Target, the endoribonuclease YbeY from a Gemmatimonadota bacterium: MDLRVKLSTATFGKEVEELLENAVIFTCSHEGTEDGEISLALLEDSAIQELNLLYLSVNKPTDVIAFALYGPGEPVVGDIYIGYQQAQAQSSERTIPLEVELVRLAIHGTLHVLGYDHPESNERLTSDMFLLQESLLQDFIENNISNAS

Starting minibinder, 74 residues: RITVEKLASLIDALIKSLKKNKGDPKKVRSLKQILFMMLKRLRYFGDYNEYVEYFIDEIKEIDGDDDDFEFFLR

Predicted complex (target, then binder):
């Protein structure tokens, strides 16, 4: 396997970095992707809001923006930007650890890099992408909680 | 799929934002994270090395820095 995951130089804890890297690798492996490079960064609301405005014409913070930088038949190359304060708010609302929500968003961004998409409406919650995302999250959390030590 | 031309235009727009926000250290740090990831991708395509050098010089003029640029872009 020649898949490389690179995290931004912006600091967050080493355990979180390993967790997010492993979540990206887990998702890619499940989807049959063994070659490529994916980079991930955690951004403040003001910065991800500006990226959202410049790229998608939406002047609001968001939880994930993902870029696929490869064409059909090429090795996967992608960049994932996660809104850190959005992840904090969402984990608080769901009453779950922040690390679980960050993993969810990393899986979400990875699926976008791999070519998945979803509607932006309430139909998102029944989309194939959403169901796959939640299944991967559950499997990943079980493996990492079971092996935590 | 993002094109190389769109990527370059995003980099240019983000550098203008960096200049506007140089009094906000948190935003400057986050904008630099975005810029360095995008510059690395622009460099990956190979034909844009002169643009990468130009953009790096503009960022240095705004924020100054010698270690973060070299480390991140390796």
């Amino acid at each position: 396997m020649d898949l490389r995951v690179k995290l931004s130089t912006a600091t967050f804890g080493k355990e979180v970095e390993e967790l997010l890297e492993n979540a990206v690798i887990f998702t890619c492996s499940h989807e049959g992707t063994e070659d490529g490079e994916i980079s991930l960064a955690l951004l403040e609301d003001s910065a991800i809001q500006e990226l959202n405005l410049l790229y998608l014409s939406v002047n609001k913070p968001t939880d994930v923006i993902a870029f696929a930088l490869y064409g059909p038949g090429e090795p996967v190359v992608g960049d994932i930007y996660i809104g850190y304060q959005q992840a904090q708010a969402q984990s608080s609302e769901r009453t779950i650890p922040l690390e679980v929500e960050l993993v969810r968003l990393a899986i979400h961004g990875t699926l976008h890099v791999l070519g998945y998409d979803h509607p932006e409406s309430n139909e998102r919650l029944t989309s194939d992408m959403f169901l796959l995302q939640e299944s991967l999250l559950q499997d990943f959390i079980e493996n990492n909680i079971s092996n935590a030590s | 799929r993002i094109t190389v031309e769109k990527l370059a235009s995003l980099i240019d727009a983000l550098i203008k934002s960096l200049k506007k926000n140089k009094g906000d250290p948190k935003k400057v740090r986050s904008l630099k994270q975005i810029l360095f990831m995008m510059l690395k991708r622009l460099r990956y395509f190979g034909d844009y090395n002169e643009y990468v050098e130009y953009f790096i010089d503009e960022i240095k003029e705004i924020d100054g820095d010698d270690d973060d640029f070299e480390f991140f872009l390796r």

The site spans a helical stretch of the target (S46 to Y55), strands bearing K6, E37, S39, F67, D79 and Y81, and a loop containing L69 and Y70. All structures and effects come from computation, not experiment. Each step is compared with the parent sequence, the best design so far. Residues belong to the binder unless marked as the target's.

## Step 1

What does R1I/K27E do to the starting design?

Prediction: Binding is reduced. In the N-terminal loop, I1 only grazes target A68 and Y70, where R1 rested. On helix 2, E27 hydrogen-bonds to target S46 but forfeits the salt bridge to target E50. Either loss could matter.

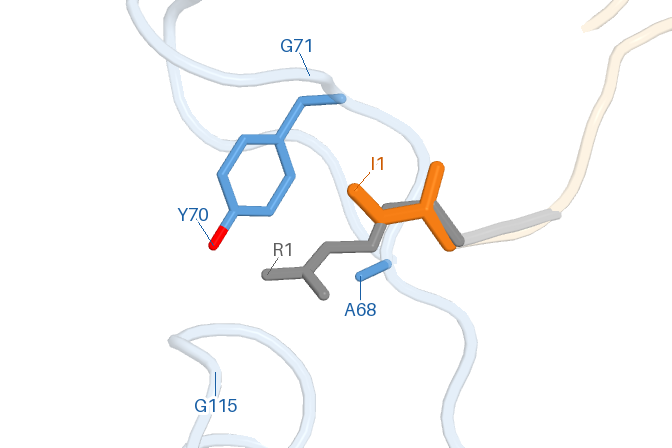
R1I near target A68 and Y70, with the old side chain gray, the new one orange and target residues blue. Here and below, any dashes link polar atoms that lie close in one sampled model; only those that persist from model to model count as bonds in the text.

## Step 2

How does K27R/S30T fare?

Prediction: Affinity decreases. R27 keeps the salt bridge to target E50, and T30, like serine, skims target L43, E44 and A47. R41 loses its hydrogen bond to the backbone of target G78, but the local contacts offer no explanation.

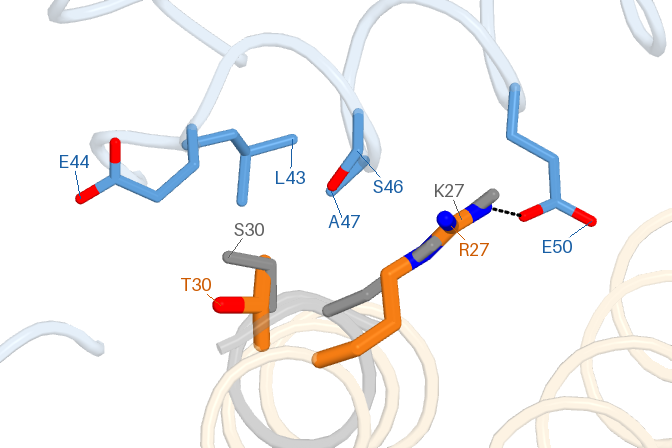
K27R/S30T beside target L43, E44, S46, A47 and E50.

## Step 3

What follows from A13I/Y44E?

Prediction: The pair is deleterious. I13, on helix 1, meets target L54 as alanine did. On helix 2, E44 gives up packing against target V77 and brings a negative charge near target E37, which may repel it. I2 also loses its backbone hydrogen bond to target A68.

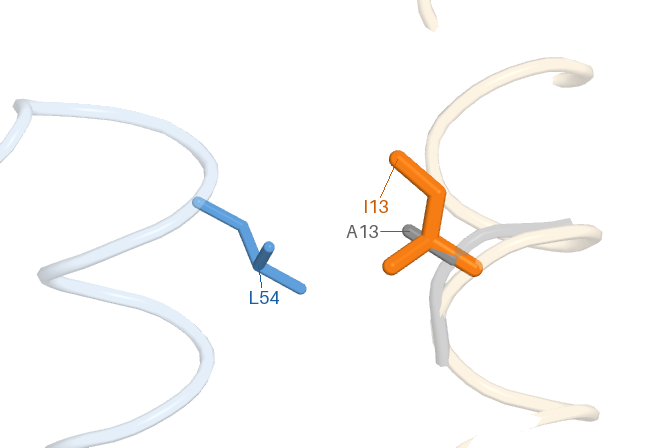
A13I beside target L54.

## Step 4

What is the effect of L14Q/S30V?

Prediction: The design is much less likely to bind, and the model cannot place it reliably. L14 lay against target L54, a nonpolar partner that probably suits glutamine poorly. Branched valine might also fit badly where S30 skimmed the target.

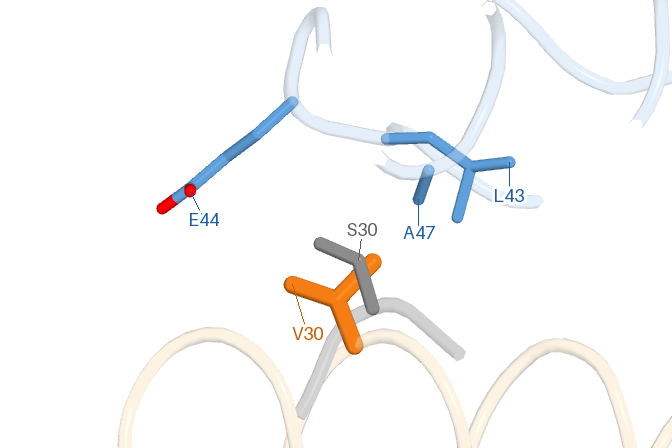
S30V near target L43, E44 and A47.

## Step 5

How does I2Y/L31V compare with the parent sequence?

Prediction: Binding is about unchanged. Y2 keeps neither isoleucine's packing on target Y55, F67 and L69 nor its backbone bond to target A68, and V31 loses a faint touch on target A47. New contacts, from L10 to target F67 and Y44 to target E37, may compensate.

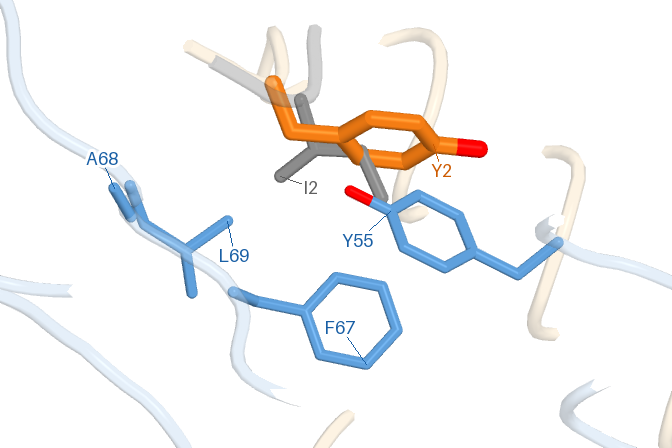
I2Y with target Y55, F67, A68 and L69.

## Step 6

What happens with A13L/Y44I?

Prediction: The substitutions are neutral. L13 still sits against target L54, while I44 has only a weak hold on target V77. Since this pair is tolerated, the acidic E44 looks the likelier problem in step 3, though position 13 differs too.

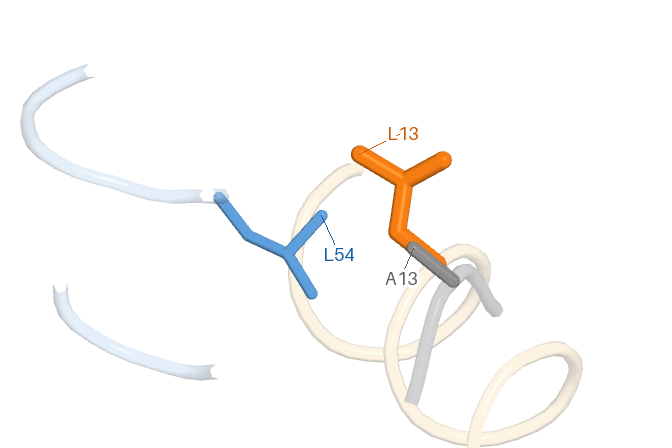
A13L beside target L54.

## Step 7

What does K40Y/Y44R do on helix 2?

Prediction: Affinity increases. K40 placed a positive charge near target K6, whereas Y40 packs against target K6 and E37 and hydrogen-bonds to target R4 and E37. R44 leaves target V77 and lightly touches target E37, and F72 gains a backbone hydrogen bond to target K6. Relief of repulsion plausibly helps, but neither substitution is tested alone. Both enter the parent sequence.

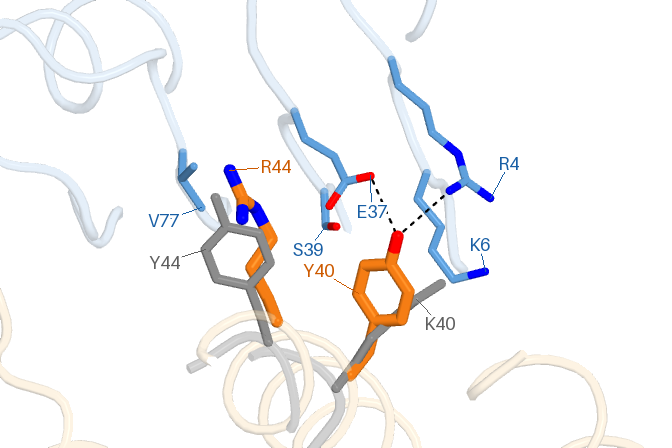
K40Y/Y44R among target R4, K6, E37, S39 and V77.

## Step 8

How does the new parent sequence respond to S30I/M37D?

Prediction: Binding is sharply diminished, and no dependable complex emerges. M37, on helix 2, lay across target S39, L40, A41, D79 and Y81. Aspartate would shorten that reach and set a negative charge near target D79. I30 may contribute, as every branched replacement for S30 has accompanied a decline.

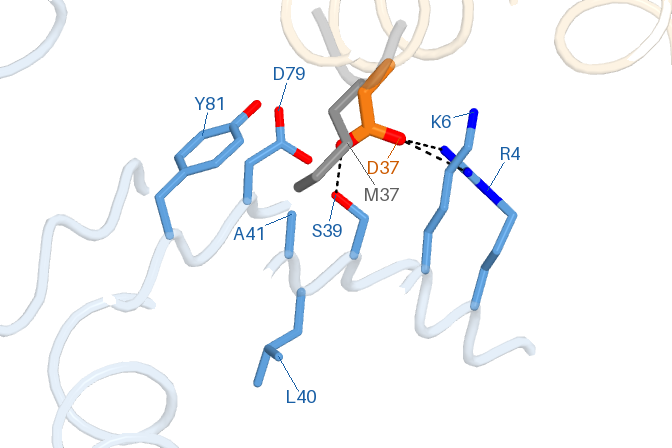
M37D with target S39, L40, A41, D79 and Y81.

## Step 9

What comes of R1F/M38F?

Prediction: Affinity decreases greatly. F1 still touches target Y70 but loses arginine's hydrogen bond to its backbone and the contact with target A68. On helix 2, F38 reaches beyond target F67 to target L51 and Y81. However, the binder's K6, S17 and L31 lose packing against the target helix, so the ring may be shifting the fit.

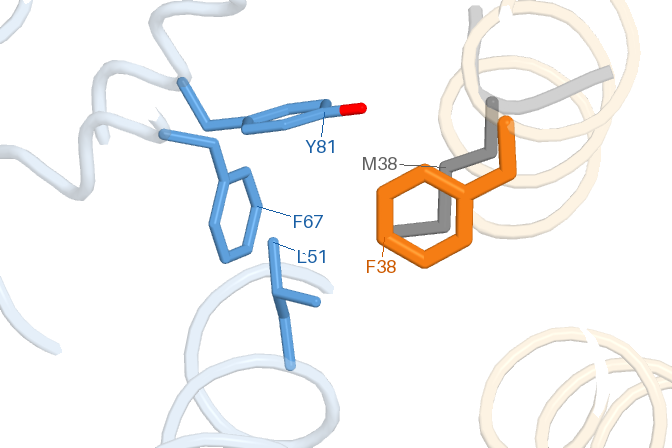
M38F among target L51, F67 and Y81.

## Step 10

How does A13G/F72R affect binding?

Prediction: The pair is neutral. G13 retreats from target L54, and R72, on helix 4, loses phenylalanine's packing and backbone hydrogen bond with target K6. L10 picks up target F67. Neither original side chain seems essential.

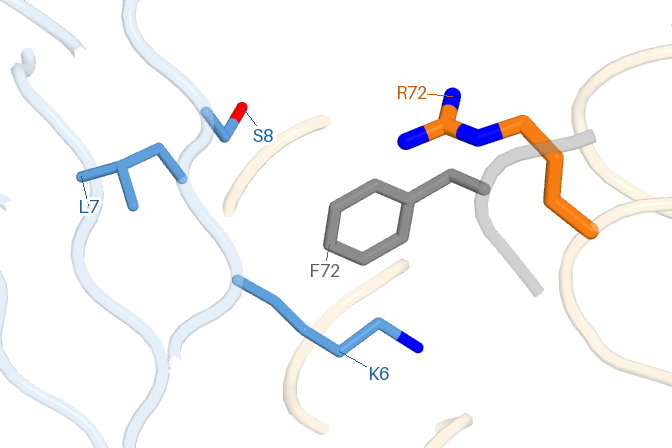
F72R near target K6, L7 and S8.

## Step 11

What is expected of R41Y/F72Y?

Prediction: Binding is reduced. On helix 2, R41 forms salt bridges with target E37 and D79 and a hydrogen bond to target S39. Y41 keeps much of the packing and bonds to the target backbone, but cannot pair with those charges. Y72 preserves the contacts with target K6, so the missing arginine is the likelier cause.

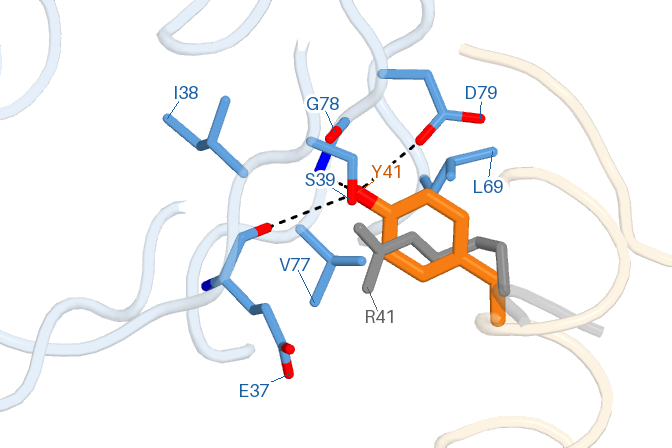
R41Y with target E37, S39, L69, V77, G78 and D79.

## Step 12

Does A13G/F72M alter binding?

Prediction: Affinity stays about the same. G13 again only brushes target L54, and M72 forms no lasting contact with the target. With step 10, this suggests that charged and nonpolar residues are both tolerated at position 72.

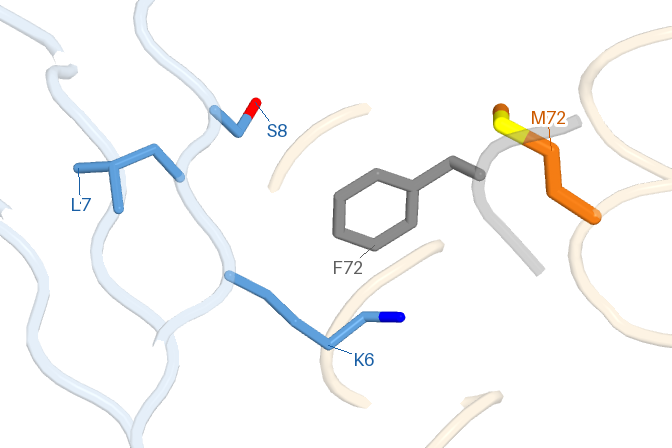
F72M near target K6, L7 and S8.

## Step 13

What does R1I/F72Q bring?

Prediction: The design is less likely to bind. I1 loses the hydrogen bond to the backbone of target Y70 and most of its packing, while Q72 lets go of target K6. That second loss is tolerated in steps 10 and 12, so suspicion falls on R1I.

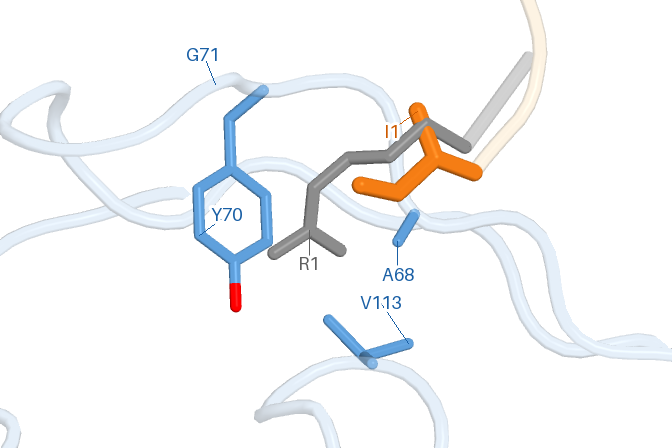
R1I near target A68, Y70 and G71.

## Step 14

How does R1W/S17H fare?

Prediction: The pair is strongly deleterious. W1 keeps a hydrogen bond to the backbone of target Y70, and H17, on helix 1, keeps one to target E50 while also reaching target L54. K27, I34 and M37 each lose some packing, perhaps displaced by the added bulk, but the contacts do not fully explain so large a drop.

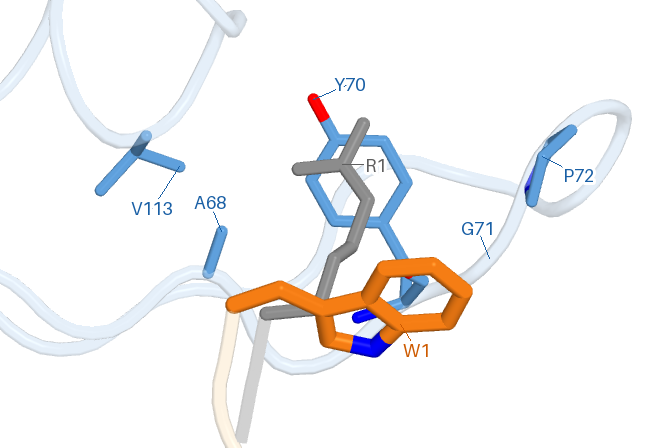
R1W beside target A68, Y70 and G71.

## Step 15

What is the effect of L10F/K27N?

Prediction: Affinity decreases. On helix 1, F10 covers target L54 and Y55 as leucine did. N27 hydrogen-bonds to target S46 and the backbone of target A47, but loses the salt bridge to target E50. That may matter, although step 2 declines with the bridge intact.

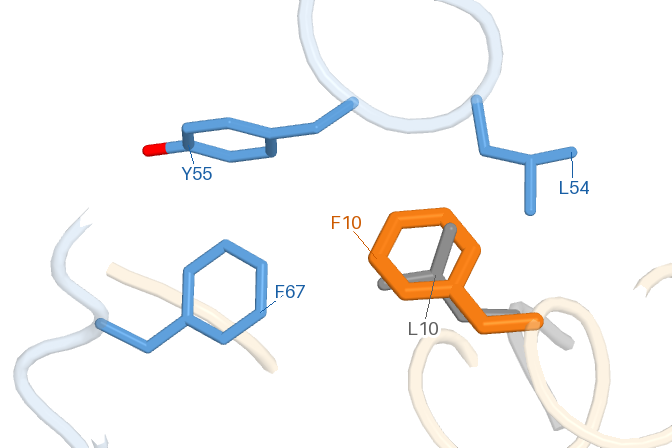
L10F with target L54, Y55 and F67.

## Step 16

What follows from I2M/F36Y?

Prediction: Binding is improved. M2 retains the packing on target Y55, F67 and L69 and the backbone bond to target A68, and L10 now reaches target F67. Position 36, on helix 2, has no stable target contact before or after. Flexible methionine may fit this nonpolar patch better, but the contacts leave the cause open. Both substitutions join the parent sequence.

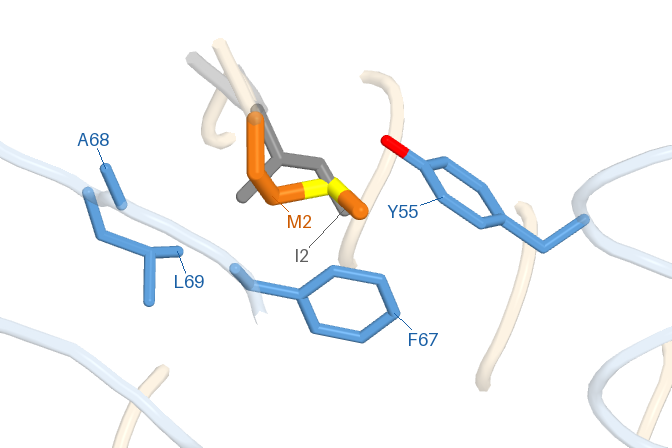
I2M with target Y55, F67, A68 and L69.

## Step 17

How does L18I/Y40H compare?

Prediction: Binding is diminished. Position 18, on helix 1, makes no consistent target contact either way. Y40 now only grazes target E37 and S39, while H40 hydrogen-bonds to target K6. Meanwhile Q33 loses its contacts with target L42 and L43, and F72 its backbone bond to target K6, which may outweigh the new bond.

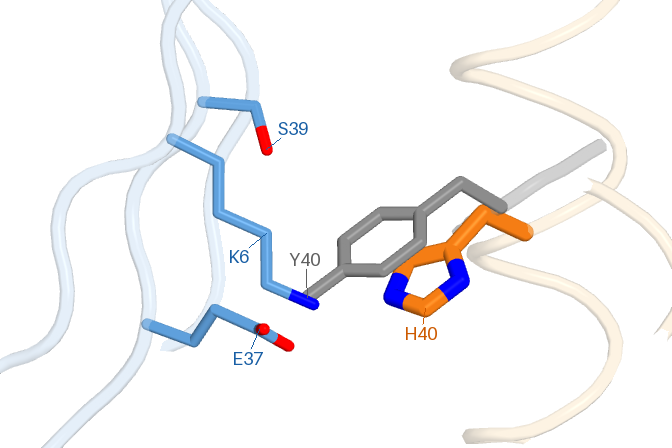
Y40H near target K6, E37 and S39.

## The final design

The best design comes from step 16 and carries I2M/F36Y/K40Y/Y44R. Its interface is modelled with confidence, and its predicted binding is greatly improved over the start.

Final sequence: RMTVEKLASLIDALIKSLKKNKGDPKKVRSLKQILYMMLYRLRRFGDYNEYVEYFIDEIKEIDGDDDDFEFFLR

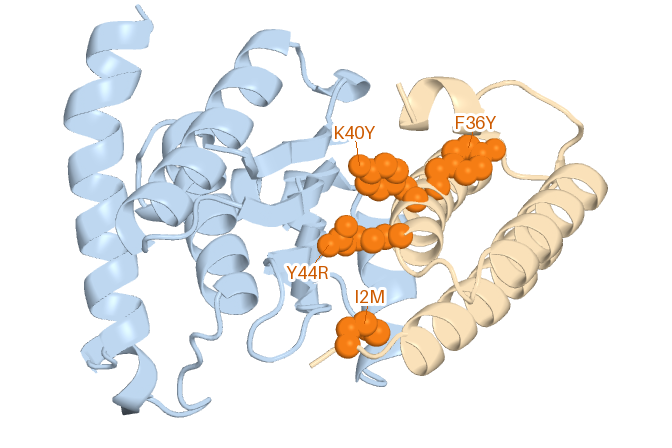
The final complex, with the target pale blue, the binder pale orange and side chains that differ from the start as orange spheres.

## What the target wants

The predictions favor aliphatic side chains over the target's nonpolar surface. M2, L10, L14 and M38 cover the patch formed by target L54, Y55, F67 and L69, while I34 and M37 lie around target Y81.

Polar contacts flank this packing. R41 pairs with target E37 and D79, and R44 also bridges to target E37, despite lying near target R4. R1 bonds to the backbone of target Y70, S17 to target E50, and Q33 to target S8 and the backbone of target L42. Tyrosine is the preferred residue tried at position 40, and lysine at position 27. Positions 13 and 72 appear more forgiving.

The predictions discourage hydrophobic replacements for R1, branched residues at position 30, acids at 27, 37 or 44, glutamine at 14, and rings at 10, 17, 38 or 41. Because every step changes two residues, each preference is an inference from paired substitutions.